Shaping a minibinder against a Bacteroidota sulfotransferase

The target is a sulfotransferase family protein from Bacteroidota, possibly a single domain of it: MNVFILCTGRCGSMSISRACKELDNYTSGHETRITKLGDERINFPENHIEADNRLAWFLGRLDEKYGNNAFYVHLTRDTNKTAQSYNIRWQHVGSILKAYTQGILTTPYQIINPSERIKYSLDYCETIDANIKHFLKDKDKKCTIALESLEEDFLKFWDLIGAKEIRIRHY

The starting design is a 66-residue minibinder: MDEEDKDWEEFQRAVERLKKSNGGGRLTKSHIREFIRAIVKFVKQSEDNDDDDDREEEEEEERRRR

Predicted structure:
Amino acid sequence: MNVFILCTGRCGSMSISRACKELDNYTSGHETRITKLGDERINFPENHIEADNRLAWFLGRLDEKYGNNAFYVHLTRDTNKTAQSYNIRWQHVGSILKAYTQGILTTPYQIINPSERIKYSLDYCETIDANIKHFLKDKDKKCTIALESLEEDFLKFWDLIGAKEIRIRHY
Amino acid sequence: MDEEDKDWEEFQRAVERLKKSNGGGRLTKSHIREFIRAIVKFVKQSEDNDDDDDREEEEEEERRRR
């Protein structure tokens, strides 16, 4: 079964993906196919956990290819903290916030006063979370993992995906 | 040492202790809880470290070239 961790970004998705590498019945990756086109962008191996905040731009393709044949995680964090984290990284060239603001909102970064940056960060987070929530309405296999209740939520996730053992590493 | 590397090493040590205690195979309920708590600690320490492909690194490299 494939598992998709959907989020706004800046909410621990890479760390969760690294921790999921300890599971013995799944492979786990973070942003493993972000440069691919078409079907290749979302054509993951069987029994793979993918954490990729950019998949929020591909929800239609995910629905078409996987539908209810995959498990979906909405990974969440307090929206204000997430937006503040994006605001700290305002100058990051590869940031999806920059692509959203300049490409979708047609607003050059150069004209945004520093005091107003947080408004764009919030708008991005709220928009992406709304899109993920909408996508998940008709999904049978899903859960929410909130960072604020991570212990409880990850335990439920563990059970729902049939995790049982951790991977043995040797020397 | 980078704080991220220290946090990752701490997580790895916690997982190794758990593996030794469990003795292999399926985790007991107690060891599952311990593993989840190690994850929680690691993720909370690193929650601002959503990495992406580093265009800043590429841009910095471009600025250094002639």

All structures and binding outcomes here are computed, not measured.

The binder's second helix lays I32, F35, I36, I39, V40 and V43 across a largely hydrophobic target surface that includes A19, L150, F154, W158 and I166. Its first helix covers target R18 and E22, and the loop between them follows the target's backbone around K164. An acidic stretch further along meets target R10 and R77. This is the initial working design, and substitutions carry forward only where stated.

1. L18A/R26T/F35L changes L18, which touches target I166, R26, beside target K164, and F35, against target E22, W158 and I166. Predicted binding is far worse than the working design's. No reliable placement emerges; lost hydrophobic bulk around target I166 may contribute.

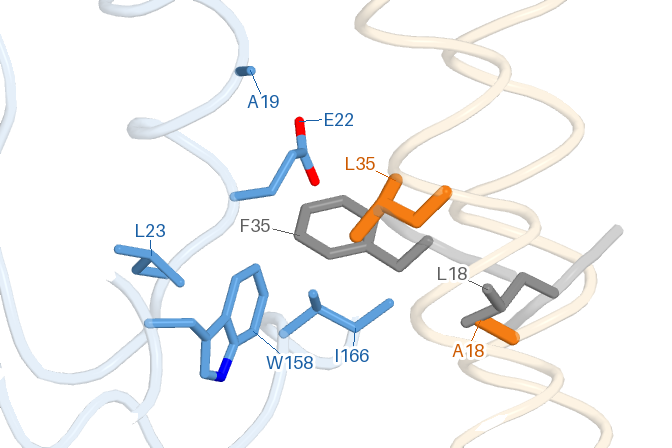
F35L and L18A near target A19, E22, L23, W158 and I166, with old side chains gray, new ones orange and target residues blue. In every panel, a dashed line is a polar contact in that particular model; some don't hold up in repeat predictions, and the text doesn't count them.

2. I39M/F42E/D52Y alters I39, resting on target A19 and F154, F42, on target S15 and R18, and D52, which grazes target E31. The modelled binder becomes much less sticky. Its position is uncertain, perhaps because two hydrophobic contacts change together, one becoming charged.

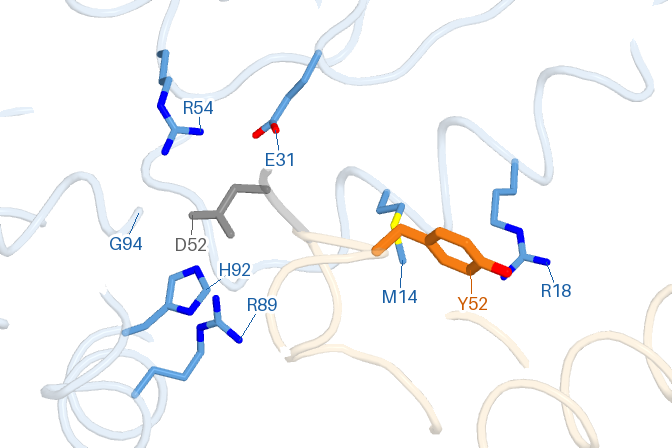
D52Y, laid onto the earlier pose, with target residues including E31, R54 and R89.

3. W8Y replaces the tryptophan lying against target R18. This variant is predicted to outperform the working design and takes its place. Y8 still meets that arginine, so the smaller ring may simply fit better, though the contacts do not show why.

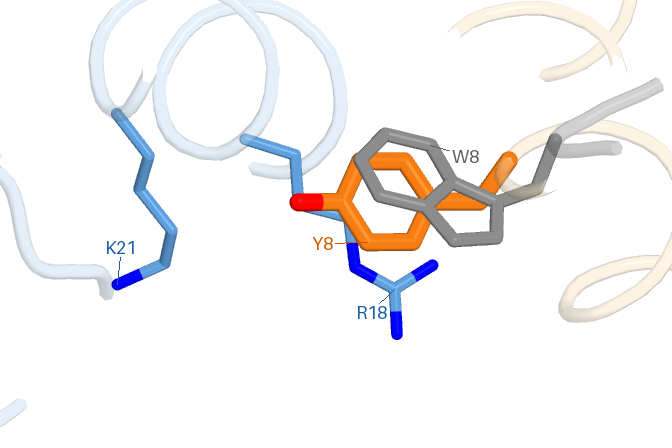
W8Y beside target R18 and K21.

4. L18M/R33M/I39T affects L18, now only brushing target I166, R33, salt-bridged to target E152, and I39, on target A19 and F154. Computed binding suffers badly, with no dependable pose. Removing a charge pair and putting a hydroxyl on a hydrophobic patch are both plausible costs.

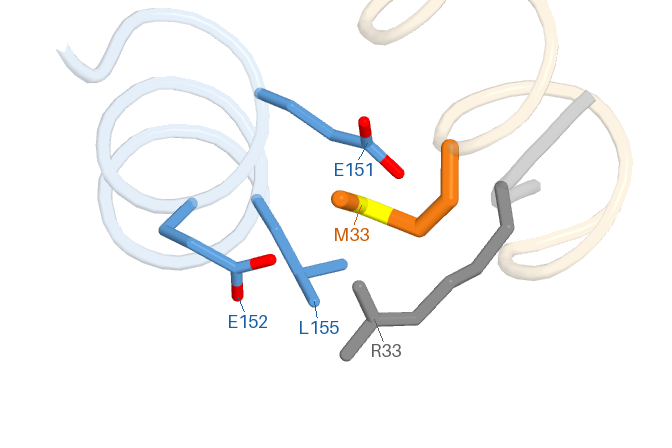
R33M, laid onto the earlier pose, near target E151, E152 and L155.

5. I36A/E47I changes I36, against target E151, F154 and L155, and E47, salt-bridged to target R77. Expected binding improves, and both substitutions are kept. A36 still touches target E151 and L155, while I47 meets target C11. Binder F35 gains target F154 and binder S46 hydrogen-bonds to target S15, although binder K44 loses its bond to target L147. The helix may settle more comfortably, but neither substitution can be credited alone.

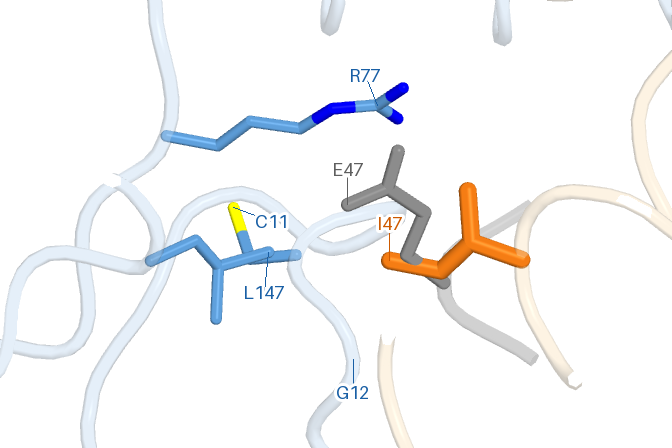
E47I among target C11, G12, R77 and L147.

6. I39V shortens the side chain on target A19 and F154. Predicted binding is about equal to the working design's, so I39 stays. Valine holds both contacts, suggesting that a slightly smaller branched hydrophobe suffices.

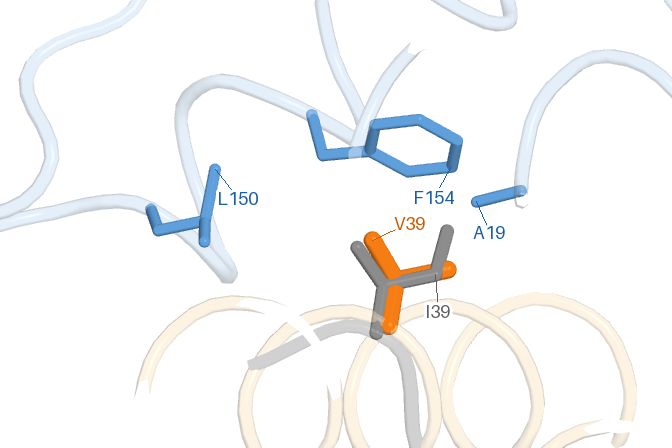
I39V near target A19, L150 and F154.

7. D53G removes a loop side chain with no lasting target contact. The modelled binder is about as sticky as before. Glycine finds no partner either, consistent with a position that contributes little at this stage.

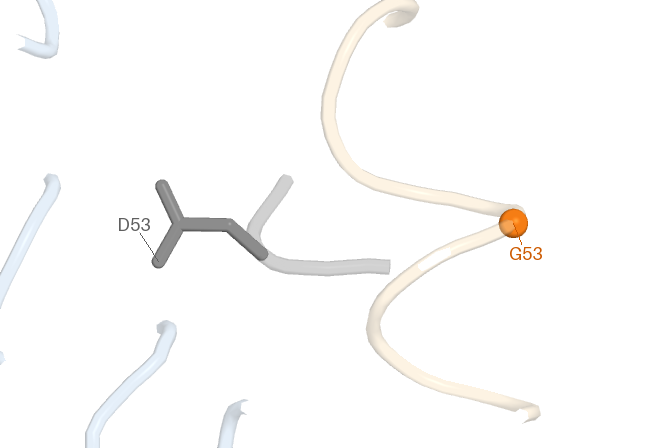
D53G, with the old binder laid onto the new pose and no target residue near enough to draw.

8. L18F/I32M changes L18, at the edge of target I166, and I32, on target W158. The variant is predicted to underperform the working design by a wide margin. F18 makes no stable contact, M32 moves to target L155, and binder F35 loses target L23 and F154. The new shapes probably disturb the central packing.

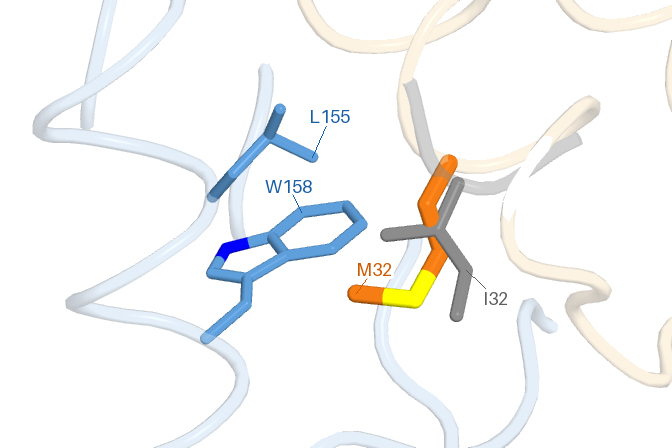
I32M beside target L155 and W158.

9. Y8K puts lysine in place of the ring on target R18. Computed binding suffers greatly. K8 still touches the arginine, but the pose shifts, and binder F11 and L27 lose target E22 and W158, respectively. Repulsion likely replaces the favorable ring-to-arginine contact that tyrosine and tryptophan both offer.

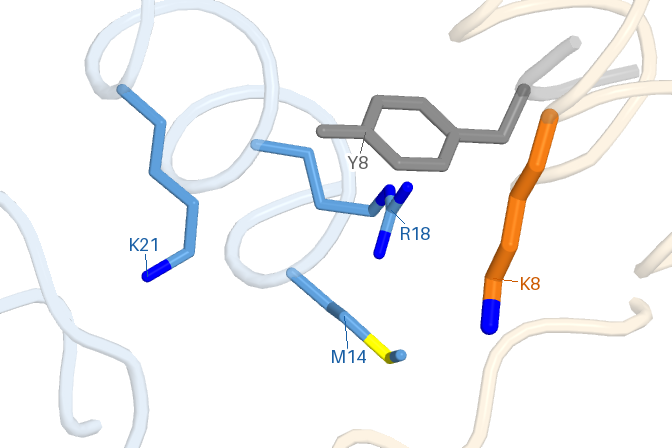
Y8K near target M14, R18 and K21.

10. E61M changes a third-helix residue with no regular target partner. Expected binding is essentially unaltered, and the substitution is set aside. M61 also fails to engage the target, which probably explains the indifference.

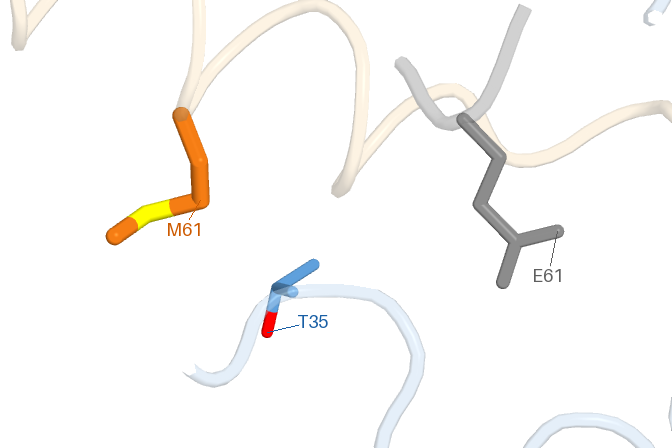
E61M near target T35, with the old binder laid onto the new pose.

11. F11I/A36Q alters F11, on target A19 and E22, and A36, on target E151 and L155. Predicted binding falls far below the working design's, and the complex has no trustworthy arrangement. Losing the flat ring, introducing a long polar side chain, or both could be responsible.

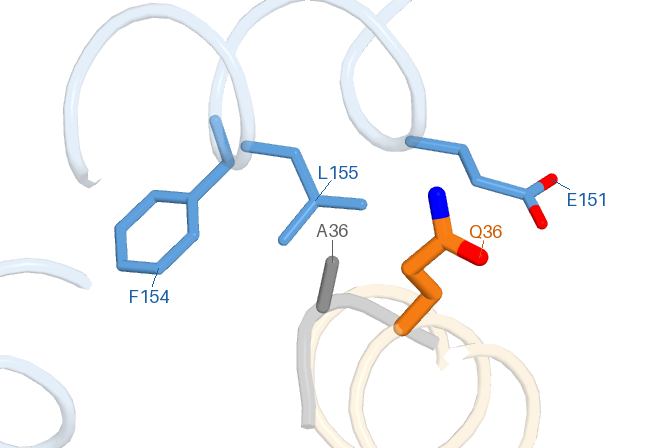
A36Q beside target E151, F154 and L155.

12. K19R/F35W changes K19, which pairs with target E22, touches target I166 and bonds to the target's R167 backbone, and F35, nestled among target E22, L23, F154, W158 and I166. The modelled binder is far less sticky. R19 keeps only the salt bridge, W35 loses target F154 and I166, and binder L27 loses target W158 and I166. Tryptophan may be too bulky for this pocket.

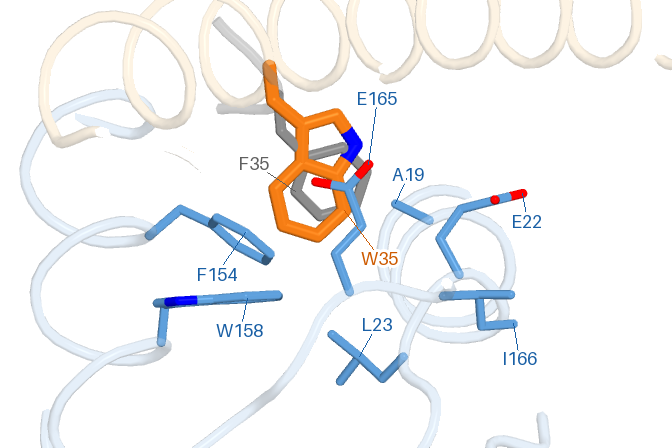
F35W among target residues including L23, F154, W158 and I166.

13. F35L/F42W changes that same pocket residue along with F42, on target S15 and R18. This variant is predicted to trail the working design badly and cannot be placed with confidence. Leucine may underfill the pocket, as in step 1, though neither step isolates it.

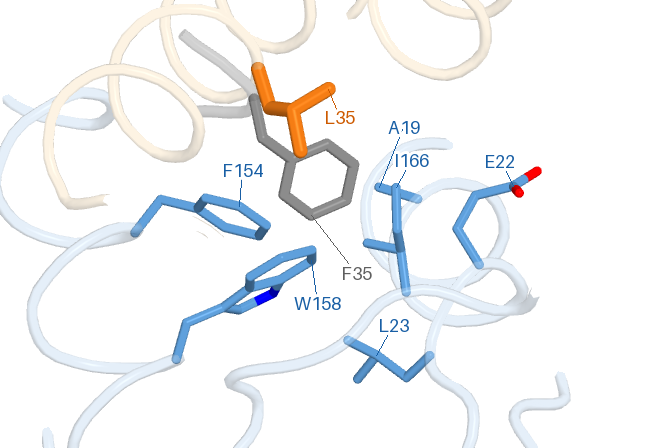
F35L among target residues including E22, F154, W158 and I166.

14. R26Y/R33V/V43W replaces R26, against target E165, R33, salt-bridged to target E151 and E152, and V43, on target S15, L147 and L150. Computed binding suffers severely, leaving no credible pose. Lost charge pairing and crowding by tryptophan are reasonable suspects.

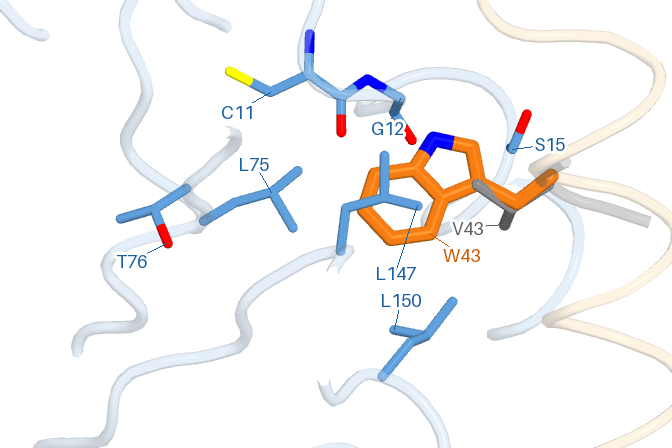
V43W with target residues including S15, L147 and L150.

15. K19A/E61M/E62D changes K19, paired with target E22 but also near positively charged target R169, and two glutamates without steady target contacts. Expected binding improves, and all three join the working design. Binder A19 keeps target I166, binder L18 now rests there too, and binder L27 moves its backbone hydrogen bond from target E165 to K164. Since E61M alone is neutral and D62 has no partner, K19A is the likeliest cause, perhaps by easing repulsion and crowding.

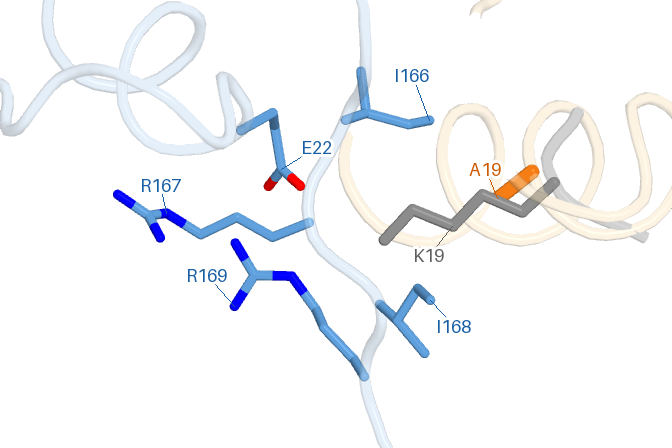
K19A near target E22, I166, R167, I168 and R169.

16. S46Q/N49L/R55P alters S46, hydrogen-bonded to target S15, N49, grazing target R10, and R55, skimming target E31 and I34. Predicted binding roughly equals that of the working design, which stays. Q46 loses the hydrogen bond, while L49's backbone bonds to target R10 and P55 rests on target I34. Gains and losses may cancel.

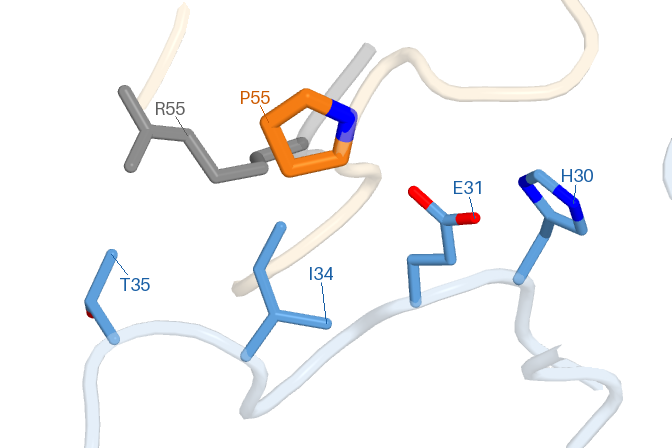
R55P near target H30, E31, I34 and T35.

17. G25K/H31Q/R63E changes G25, lightly touching target K164 and E165, and two residues without persistent target contacts. The modelled binder is less sticky. K25 only brushes target E165, and the loop trades L27's backbone bond with target K164 for one between R26 and target E165. Glycine's flexibility may help this loop sit well.

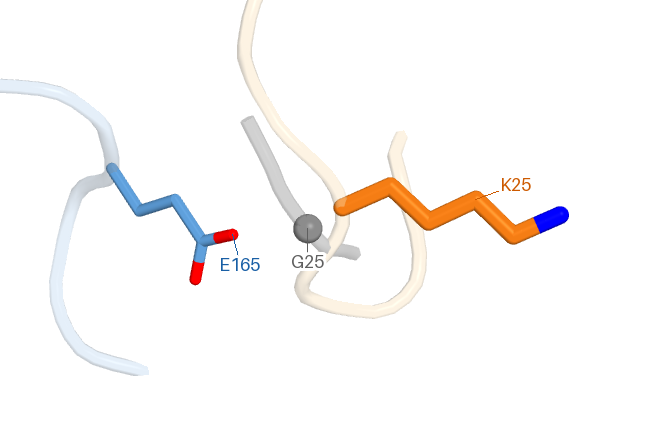
G25K beside target E165.

18. F11H/R26F replaces F11, on target A19 and E22, and R26, against the like-charged target K164. The variant is predicted to fall far short of the working design, with no reliable pose to inspect. A more polar ring at position 11 may pack poorly, but its effect cannot be separated from the loop change.

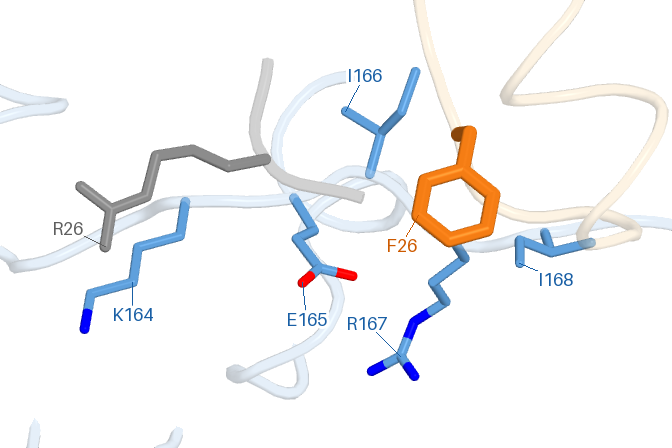
R26F, laid onto the earlier pose, along target K164 through I168.

The best design comes from step 15 and carries W8Y/K19A/I36A/E47I/E61M/E62D. It is predicted to bind far better than the start, with a confidently modelled interface: MDEEDKDYEEFQRAVERLAKSNGGGRLTKSHIREFARAIVKFVKQSIDNDDDDDREEEEEMDRRRR

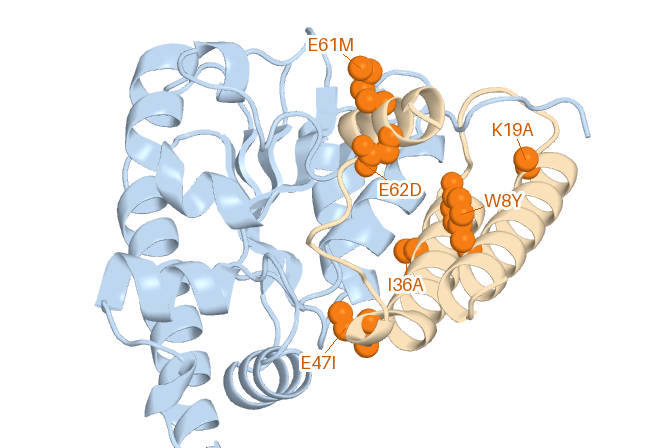
The whole final complex, with the target pale blue, the binder pale orange and side chains that differ from the start as orange spheres.

The predictions favor a closely fitted hydrophobic core: binder L27, I32, F35 and I39 over target F154, W158 and I166, flanked by binder F11, L18, F42 and V43. On the binder, they favor tyrosine at 8 against target R18 and accept isoleucine or valine at 39. Evidence from combined substitutions, which is less certain, supports phenylalanine at 11 and 35, alanine at 19 and 36, isoleucine at 47, glycine at 25, and R33 facing target E151 and E152. Not every salt bridge is needed, since those from binder K19 and E47 disappear in steps that improve predicted binding. The predictions argue against a positive charge at binder position 8 and, more tentatively, against resizing F35, adding bulk at 18 or 43, or making 39 or 42 polar.